The target was a bacterial DUF1905 domain-containing protein.

Target sequence: MFEADLVRWPGESAWVFAPVPAEHAPERAGAFGRVPVTATVDGTRWATSVWRDKEAGWLLAVPKRIRAGKDHGDVVRVEVEVDPSRLGT

Starting binder: GSEEDEEALERMLEKFPKFAERVVREADKQGFSDGEKRELRDALQMMMIAFENADSPEDPGFKKELKKYMKRLARILLRRGLREFFEELMEELQ

Structure prediction before any mutation:
């Protein structure tokens, strides 16, 4: 479990990510920088992925339905767990 | 329903990595530069991220981002004369 400050992706996108510290991230990325995970944000659990960005490190996309009105600069409590059943997808 | 929308996006994300690998394999076969291959991988990654950020396939923000990266993908492939490959790929993704 860790806390993350939500960040909006640069530009005009509506994308919001939770940065994932290295100690809570996978050791290496899969195809396209993707590792499937089961994530929990503020107690809401869902199947998603974490993404390896060259500059920003590991990122977890947090859609509107999950972040419940939180946005850039808001803090969320995060858990990530690699989903072995979806590795290689 | 949001449950049906979530399942539709999940299905698209399930199918898309296979097509993404096919794009990269074709670029490698056609001798694309390292820079061109990197641009393709980046566009494909962003499209998958768009699927995971979306709440619905009808979300205007999702459509906007998908169109943006689809255009980048198309531009690279069409510059290399791969229009037929791109069109076949798009038909398969429907």
């Amino acid at each position: 479990m860790f806390e993350a400050d939500l960040v909006r992706w640069p530009g005009e996108s509506a994308w919001v990510f939770a940065p994932v510290p290295a100690e809570h991230a996978p050791e290496r990325a899969g195809a396209f920088g993707r590792v499937p995970v089961t994530a929990t944000v503020d107690g809401t659990r869902w199947a998603t992925s974490v993404w390896r960005d060259k500059e920003a490190g590991w990122l977890l996309a947090v859609p509107k339905r999950i972040r419940a009105g939180k946005d850039h600069g808001d803090v969320v409590r995060v858990e990530v767990e690699v989903d072995p059943s979806r590795l290689g997808t | 329903g949001s449950e049906e929308d979530e399942e539709a996006l999940e299905r698209m994300l399930e199918k898309f990595p296979k097509f993404a690998e096919r794009v990269v394999r074709e670029a490698d076969k056609q001798g694309f530069s390292d820079g061109e291959k990197r641009e393709l991988r980046d566009a494909l990654q962003m499209m998958m991220i768009a699927f995971e950020n979306a709440d619905s396939p009808e979300d205007p923000g999702f459509k906007k981002e998908l169109k943006k990266y689809m255009k980048r993908l198309a531009r690279i492939l069409l510059r290399r004369g791969l229009r037929e490959f791109f069109e076949e790929l798009m038909e398969e993704l429907q």

All structures and binding changes described here came from a computational model of the interface, not from measurement.

## Mutant 1: Glu52→Asp

Glu52, in the binder's second helix, hydrogen-bonded to Thr48, Ser49 and Trp51 on a target strand. With Glu52→Asp introduced, the predicted verdict was improved binding, and this mutant became the template for further mutations. Aspartate kept hydrogen bonds to Thr48, Trp51 and the Ser49 backbone, while binder Leu13 gained contact with target Arg34. The shorter side chain may have let the partners sit closer.

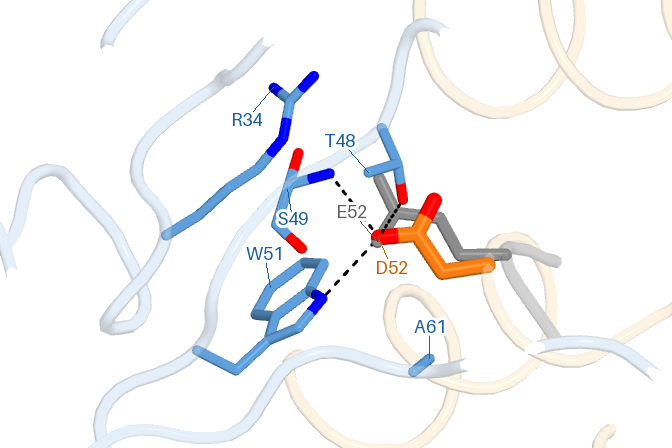
Glu52→Asp among target Arg34, Thr48, Ser49 and Trp51, with the old side chain gray, the new one orange and target residues blue. Throughout, dashed lines are the polar contacts of just the one model drawn; the text follows the consensus of the predictions, so the two can differ.

## Mutant 2: Leu13→Ala/Met48→Gln/Glu65→Ile

These residues, one from each binder helix, touched the target at Arg34 (Leu13), Phe32 and Trp51 (Met48), and Trp15 (Glu65). The mutations left a weaker predicted binder than the template. Gln48 and Ile65 stayed at the interface, but Ala13 lost contact. Trimming leucine and placing a polar amide between aromatic rings may both have cost hydrophobic burial.

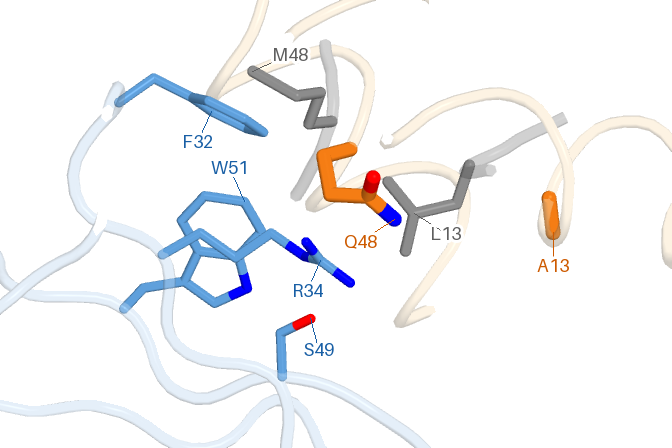
Met48→Gln and Leu13→Ala near target Phe32, Arg34 and Trp51.

## Mutant 3: Asn53→Tyr

Asn53, late in the second helix, rested against target Trp15. Once it was replaced by tyrosine, binding was expected to stay about level with the template, which was retained. The ring also reached target Val16, Ala61, Val62 and Pro63, with hydrogen bonds to Arg67 and the Ala14 backbone. There was evidently room for bulk, but the added contacts brought no clear predicted gain.

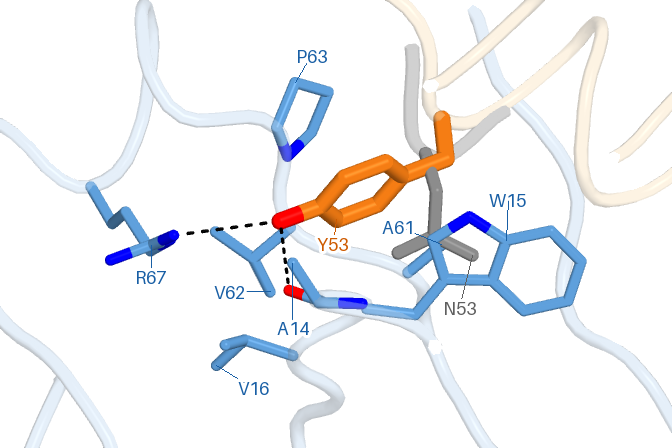
Asn53→Tyr among target Ala14, Trp15, Val16, Ala61, Pro63 and Arg67.

## Mutant 4: Asp55→Pro

Asp55, in the loop after the second helix, touched target Lys64 and Arg65 and hydrogen-bonded to the Arg65 backbone. Asp55→Pro was highly unfavorable for predicted binding. Proline made no lasting contact, and binder Glu6 and Ala54 also let go of Arg65. Rigid and uncharged, it probably could not replace a carboxylate at the start of this basic target helix.

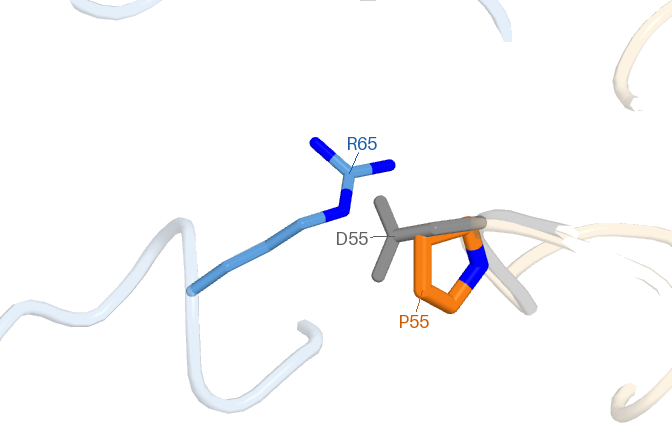
Asp55→Pro near target Arg65, with the old binder laid onto the new pose.

## Mutant 5: Leu13→Ala/Ala20→Ile/Glu65→Lys

Binder Leu13, Ala20 and Glu65 lay against target Arg34, Phe32 and Trp15, respectively. Against the template, this mutant was predicted to lose heavily on binding. It could not be placed reliably on the target, so its contacts offered no explanation. Crowding of Phe32 by isoleucine was one possibility, but no single mutation could be blamed.

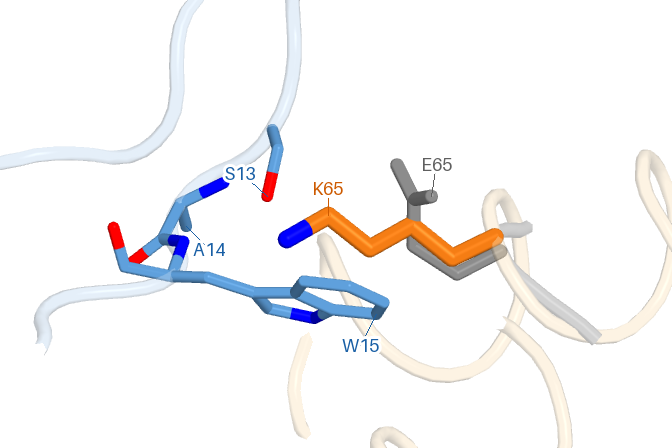
Glu65→Lys near target Ser13, Ala14 and Trp15, with the mutant laid onto the template's pose.

## Mutant 6: Ala50→Leu

Ala50, in the second helix, sat against target Trp15. Following Ala50→Leu, predicted binding was reduced. Leucine still touched the ring, but binder Met46 lost target Trp9, and binder Glu6 lost its salt bridge to target Arg65. The larger side chain may have nudged the helices out of position.

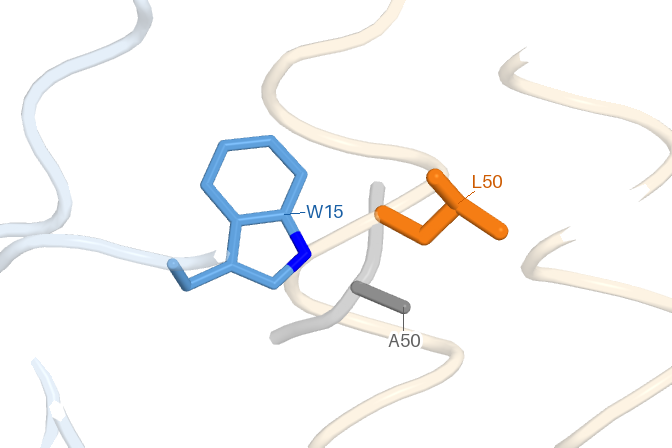
Ala50→Leu beside target Trp15.

## Mutant 7: Asn53→Ile/Asp55→Pro

In the template, Asn53 met target Trp15, and Asp55 held target Lys64 and Arg65. With both replaced, the computed verdict was impaired binding. Ile53 added contact with target Ala61, but Pro55 again failed to engage. Proline was the likely liability, given its effect alone, and the smaller loss here suggested that isoleucine partly compensated.

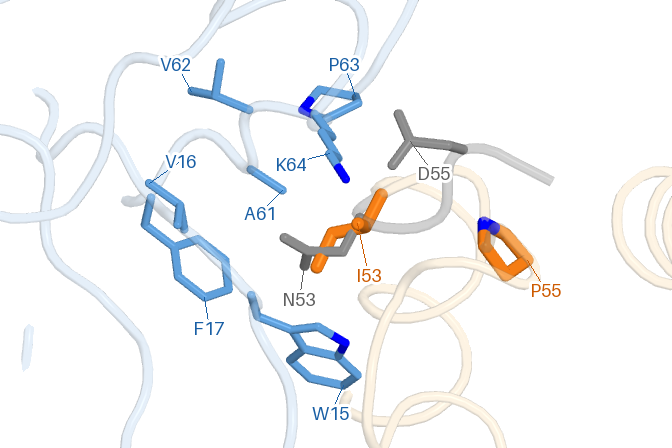
Asn53→Ile/Asp55→Pro near target Trp15, Ala61 and Lys64.

## Mutant 8: Leu13→Glu/Leu44→Lys

Binder Leu13 leaned on target Arg34, and Leu44, in the second helix, on target Phe32. The two mutations left a far weaker predicted binder. No dependable arrangement of the complex emerged. Charging two nonpolar contact sites plausibly made them costly to bury, although their separate effects were unknown.

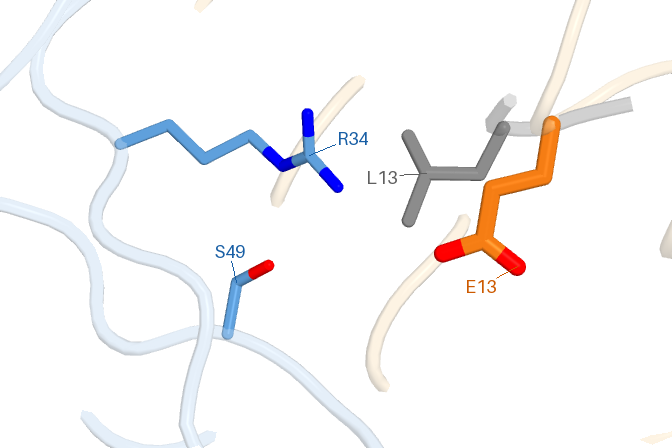
Leu13→Glu near target Arg34 and Ser49, with the mutant laid onto the template's pose.

## Mutant 9: Glu10→Phe/Glu21→Pro/Ala50→Leu

In the binder's first helix, Glu10 grazed target Ala47 and Glu21 touched target Phe32, while Ala50 in the second faced Trp15. With all three mutated, binding was expected to fall far below the template's. Phe10 found no stable partner, whereas Pro21 and Leu50 kept the old ones. Leu50 had already been unfavorable alone, and proline, lacking a backbone amide hydrogen, may additionally have distorted the first helix.

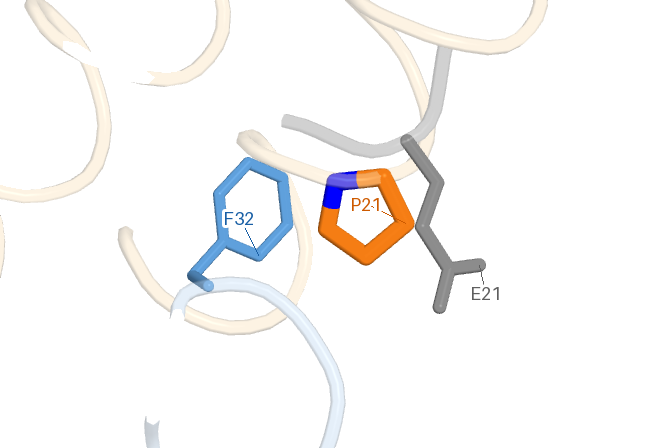
Glu21→Pro beside target Phe32.

## Mutant 10: Glu21→Leu

Binder Glu21 bordered Phe32, which projected from a target loop. Glu21→Leu was roughly neutral for predicted binding and was not kept. Leucine touched the same ring, suggesting that this contact relied on the hydrocarbon portion of either side chain and did not need the charge.

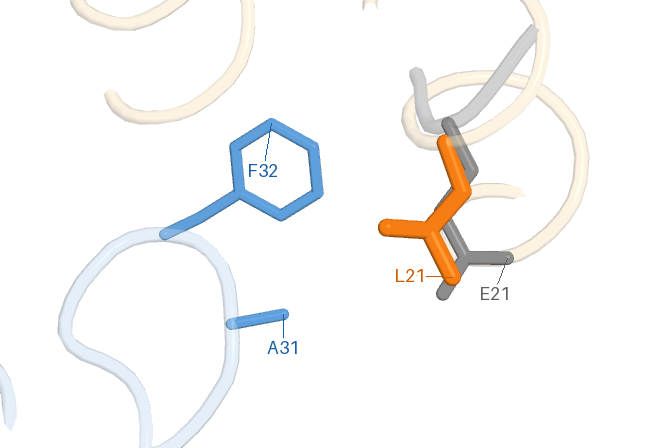
Glu21→Leu near target Ala31 and Phe32.

## Mutant 11: Glu65→Tyr

Glu65, in the third helix, lay alongside target Trp15. Against the template, Glu65→Tyr likely tied on binding in the model, and the template stood. Tyrosine also covered target Glu12 and Ser13, but binder Leu13 lost target Arg34, and binder Gln45 lost a hydrogen bond to the target Arg52 backbone. Gains and losses may have cancelled.

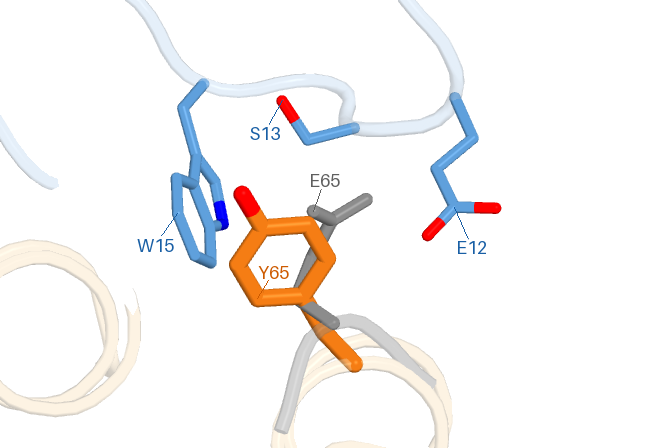
Glu65→Tyr against target Glu12, Ser13 and Trp15.

## Mutant 12: Met46→Lys

Met46, in the second helix, contacted target Trp9 and Trp15. Following Met46→Lys, predicted binding was enhanced, and the mutant became the template. Lysine retained both tryptophans and added a salt bridge to target Asp53. Its methylene chain probably stood in for methionine against the rings, while its tip supplied a complementary charge.

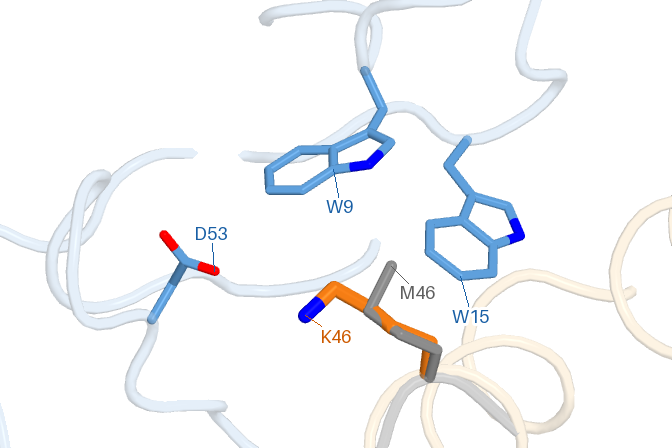
Met46→Lys among target Trp9, Trp15 and Asp53.

## Mutant 13: Val24→Thr/Arg38→Val/Arg41→Phe

Binder Val24 rested on target Phe32, while Arg38 and Arg41 in the second helix only brushed target Lys54 and Phe32, respectively. With these mutations introduced, the predicted verdict was severe impairment. Phe41 engaged Phe32, but Thr24 scarcely reached it, binder Glu21 lost it, and Val38 made no lasting contact. Binder Asp52 and Asn53 also lost hydrogen bonds to the target backbone, suggesting a wider shift with no single identifiable cause.

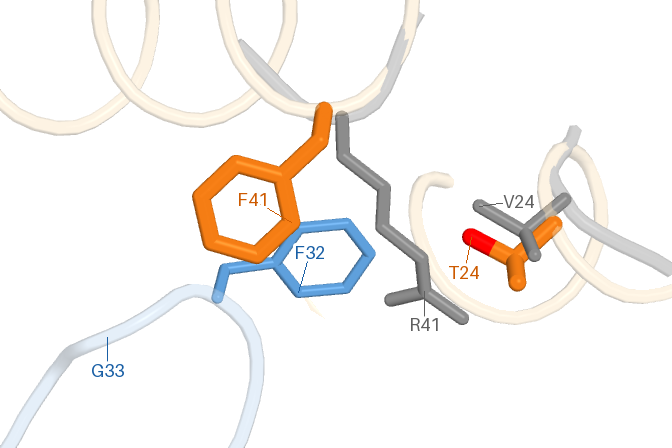
Arg41→Phe and Val24→Thr near target Phe32 and Gly33.

## Mutant 14: Glu6→Arg/Ala20→Gly/Asn53→Met

Binder Glu6 formed a salt bridge with target Arg65, and Ala20 touched Phe32. Asn53 now contacted target Trp15 and Ala61 and hydrogen-bonded to the Val16 backbone. The mutations left a stronger predicted binder, which became the template. Met53 nestled among Trp15, Val16, Phe17 and Ala61, whereas Gly20 hardly met Phe32 and Arg6 brought a like charge near Arg65. Flexible methionine filling a nonpolar patch was the most plausible benefit, though it was never tested alone.

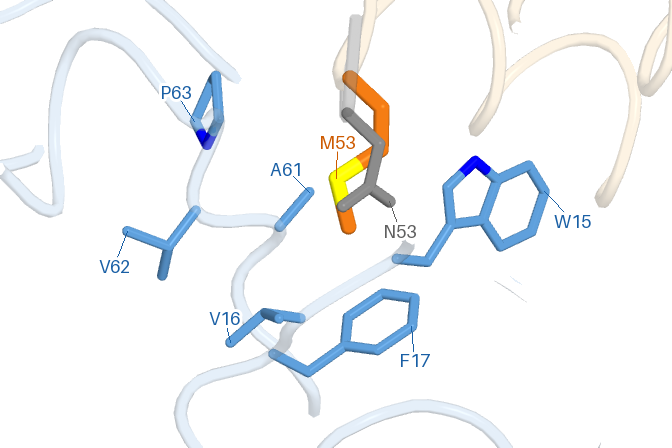
Asn53→Met among target Trp15, Val16, Phe17 and Ala61.

## Mutant 15: Leu44→Ile/Glu65→Ser

Binder Leu44 contacted target Phe32, and Glu65 contacted target Trp15. Once both were mutated, binding was expected to increase relative to the template, and both mutations were carried forward. Ile44 preserved the Phe32 contact. Ser65 and binder Tyr69 hydrogen-bonded to target Glu12, and binder Lys68 formed a salt bridge with it. A small hydroxyl may have welcomed this acidic loop residue, although serine's share of the gain was not isolated.

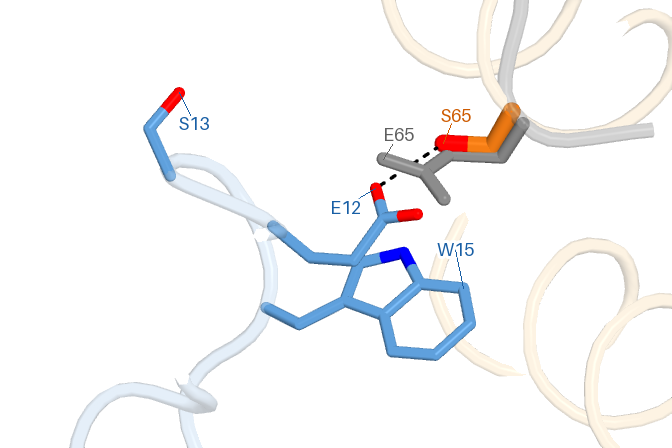
Glu65→Ser near target Glu12, Ser13 and Trp15.

## Mutant 16: Pro17→Ser/Lys68→Arg

Pro17, in the first helix, skimmed target Ala31, Phe32 and Arg34, while Lys68 paired with target Glu12. The mutations were about neutral for predicted binding and were not adopted. Ser17 remained peripheral, and Arg68 kept the salt bridge while adding a hydrogen bond to the target Gly11 backbone. Either basic side chain seemed adequate.

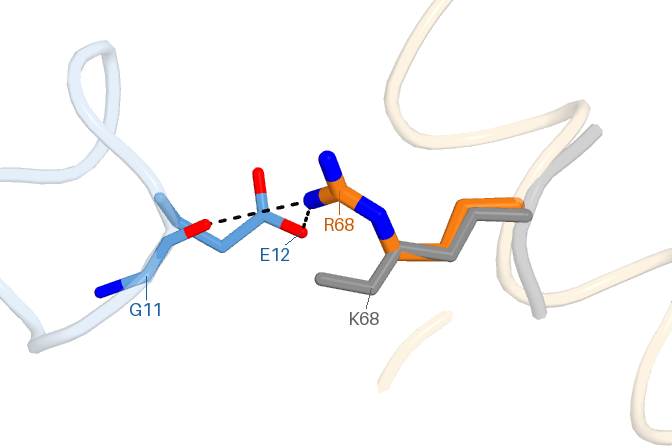
Lys68→Arg beside target Gly11 and Glu12.

## The resulting design

The best design was mutant 15, carrying Glu6→Arg/Ala20→Gly/Leu44→Ile/Met46→Lys/Glu52→Asp/Asn53→Met/Glu65→Ser. Its interface was modelled with confidence, and its predicted binding far exceeded that of the starting binder.

Final sequence: GSEEDREALERMLEKFPKFGERVVREADKQGFSDGEKRELRDAIQKMMIAFDMADSPEDPGFKKSLKKYMKRLARILLRRGLREFFEELMEELQ

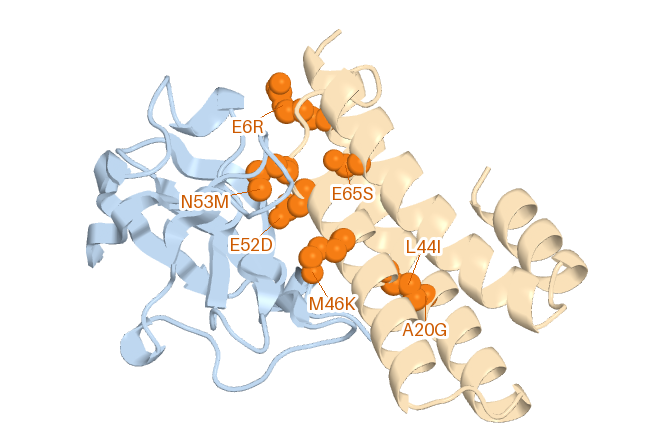
The whole final complex, with the target pale blue, the binder pale orange and side chains that differ from the start as orange spheres.

## What the predictions favored

The target's aromatic residues called for nonpolar cover, supplied mainly by the binder's second helix. Binder Val24, Ile44 and Met48 surrounded target Phe32, while Ile49 and Met53 met Trp15 and Phe17, and Leu13 lay against Arg34 and Trp51. Position 46 favored lysine over methionine beside target Trp9 and Trp15, although its salt bridge was not seen in the final model. Position 50 favored a small side chain.

Among polar groups, the predictions favored a short acid at binder position 52 for target Thr48 and Trp51, and aspartate at 55 for target Arg65. Binder Gln45 hydrogen-bonded to the target backbone, and hydroxyls at 65 and 69, with a basic residue at 68, suited target Glu12.

The clearest things to avoid were proline at 55 and leucine at 50. Proline at 21, charge at 13 or 44, and polar residues at 24 or 48 were also suspect, but were tested only in combination. Tyrosine at 53 or 65 enlarged the contact surface without improving predicted binding.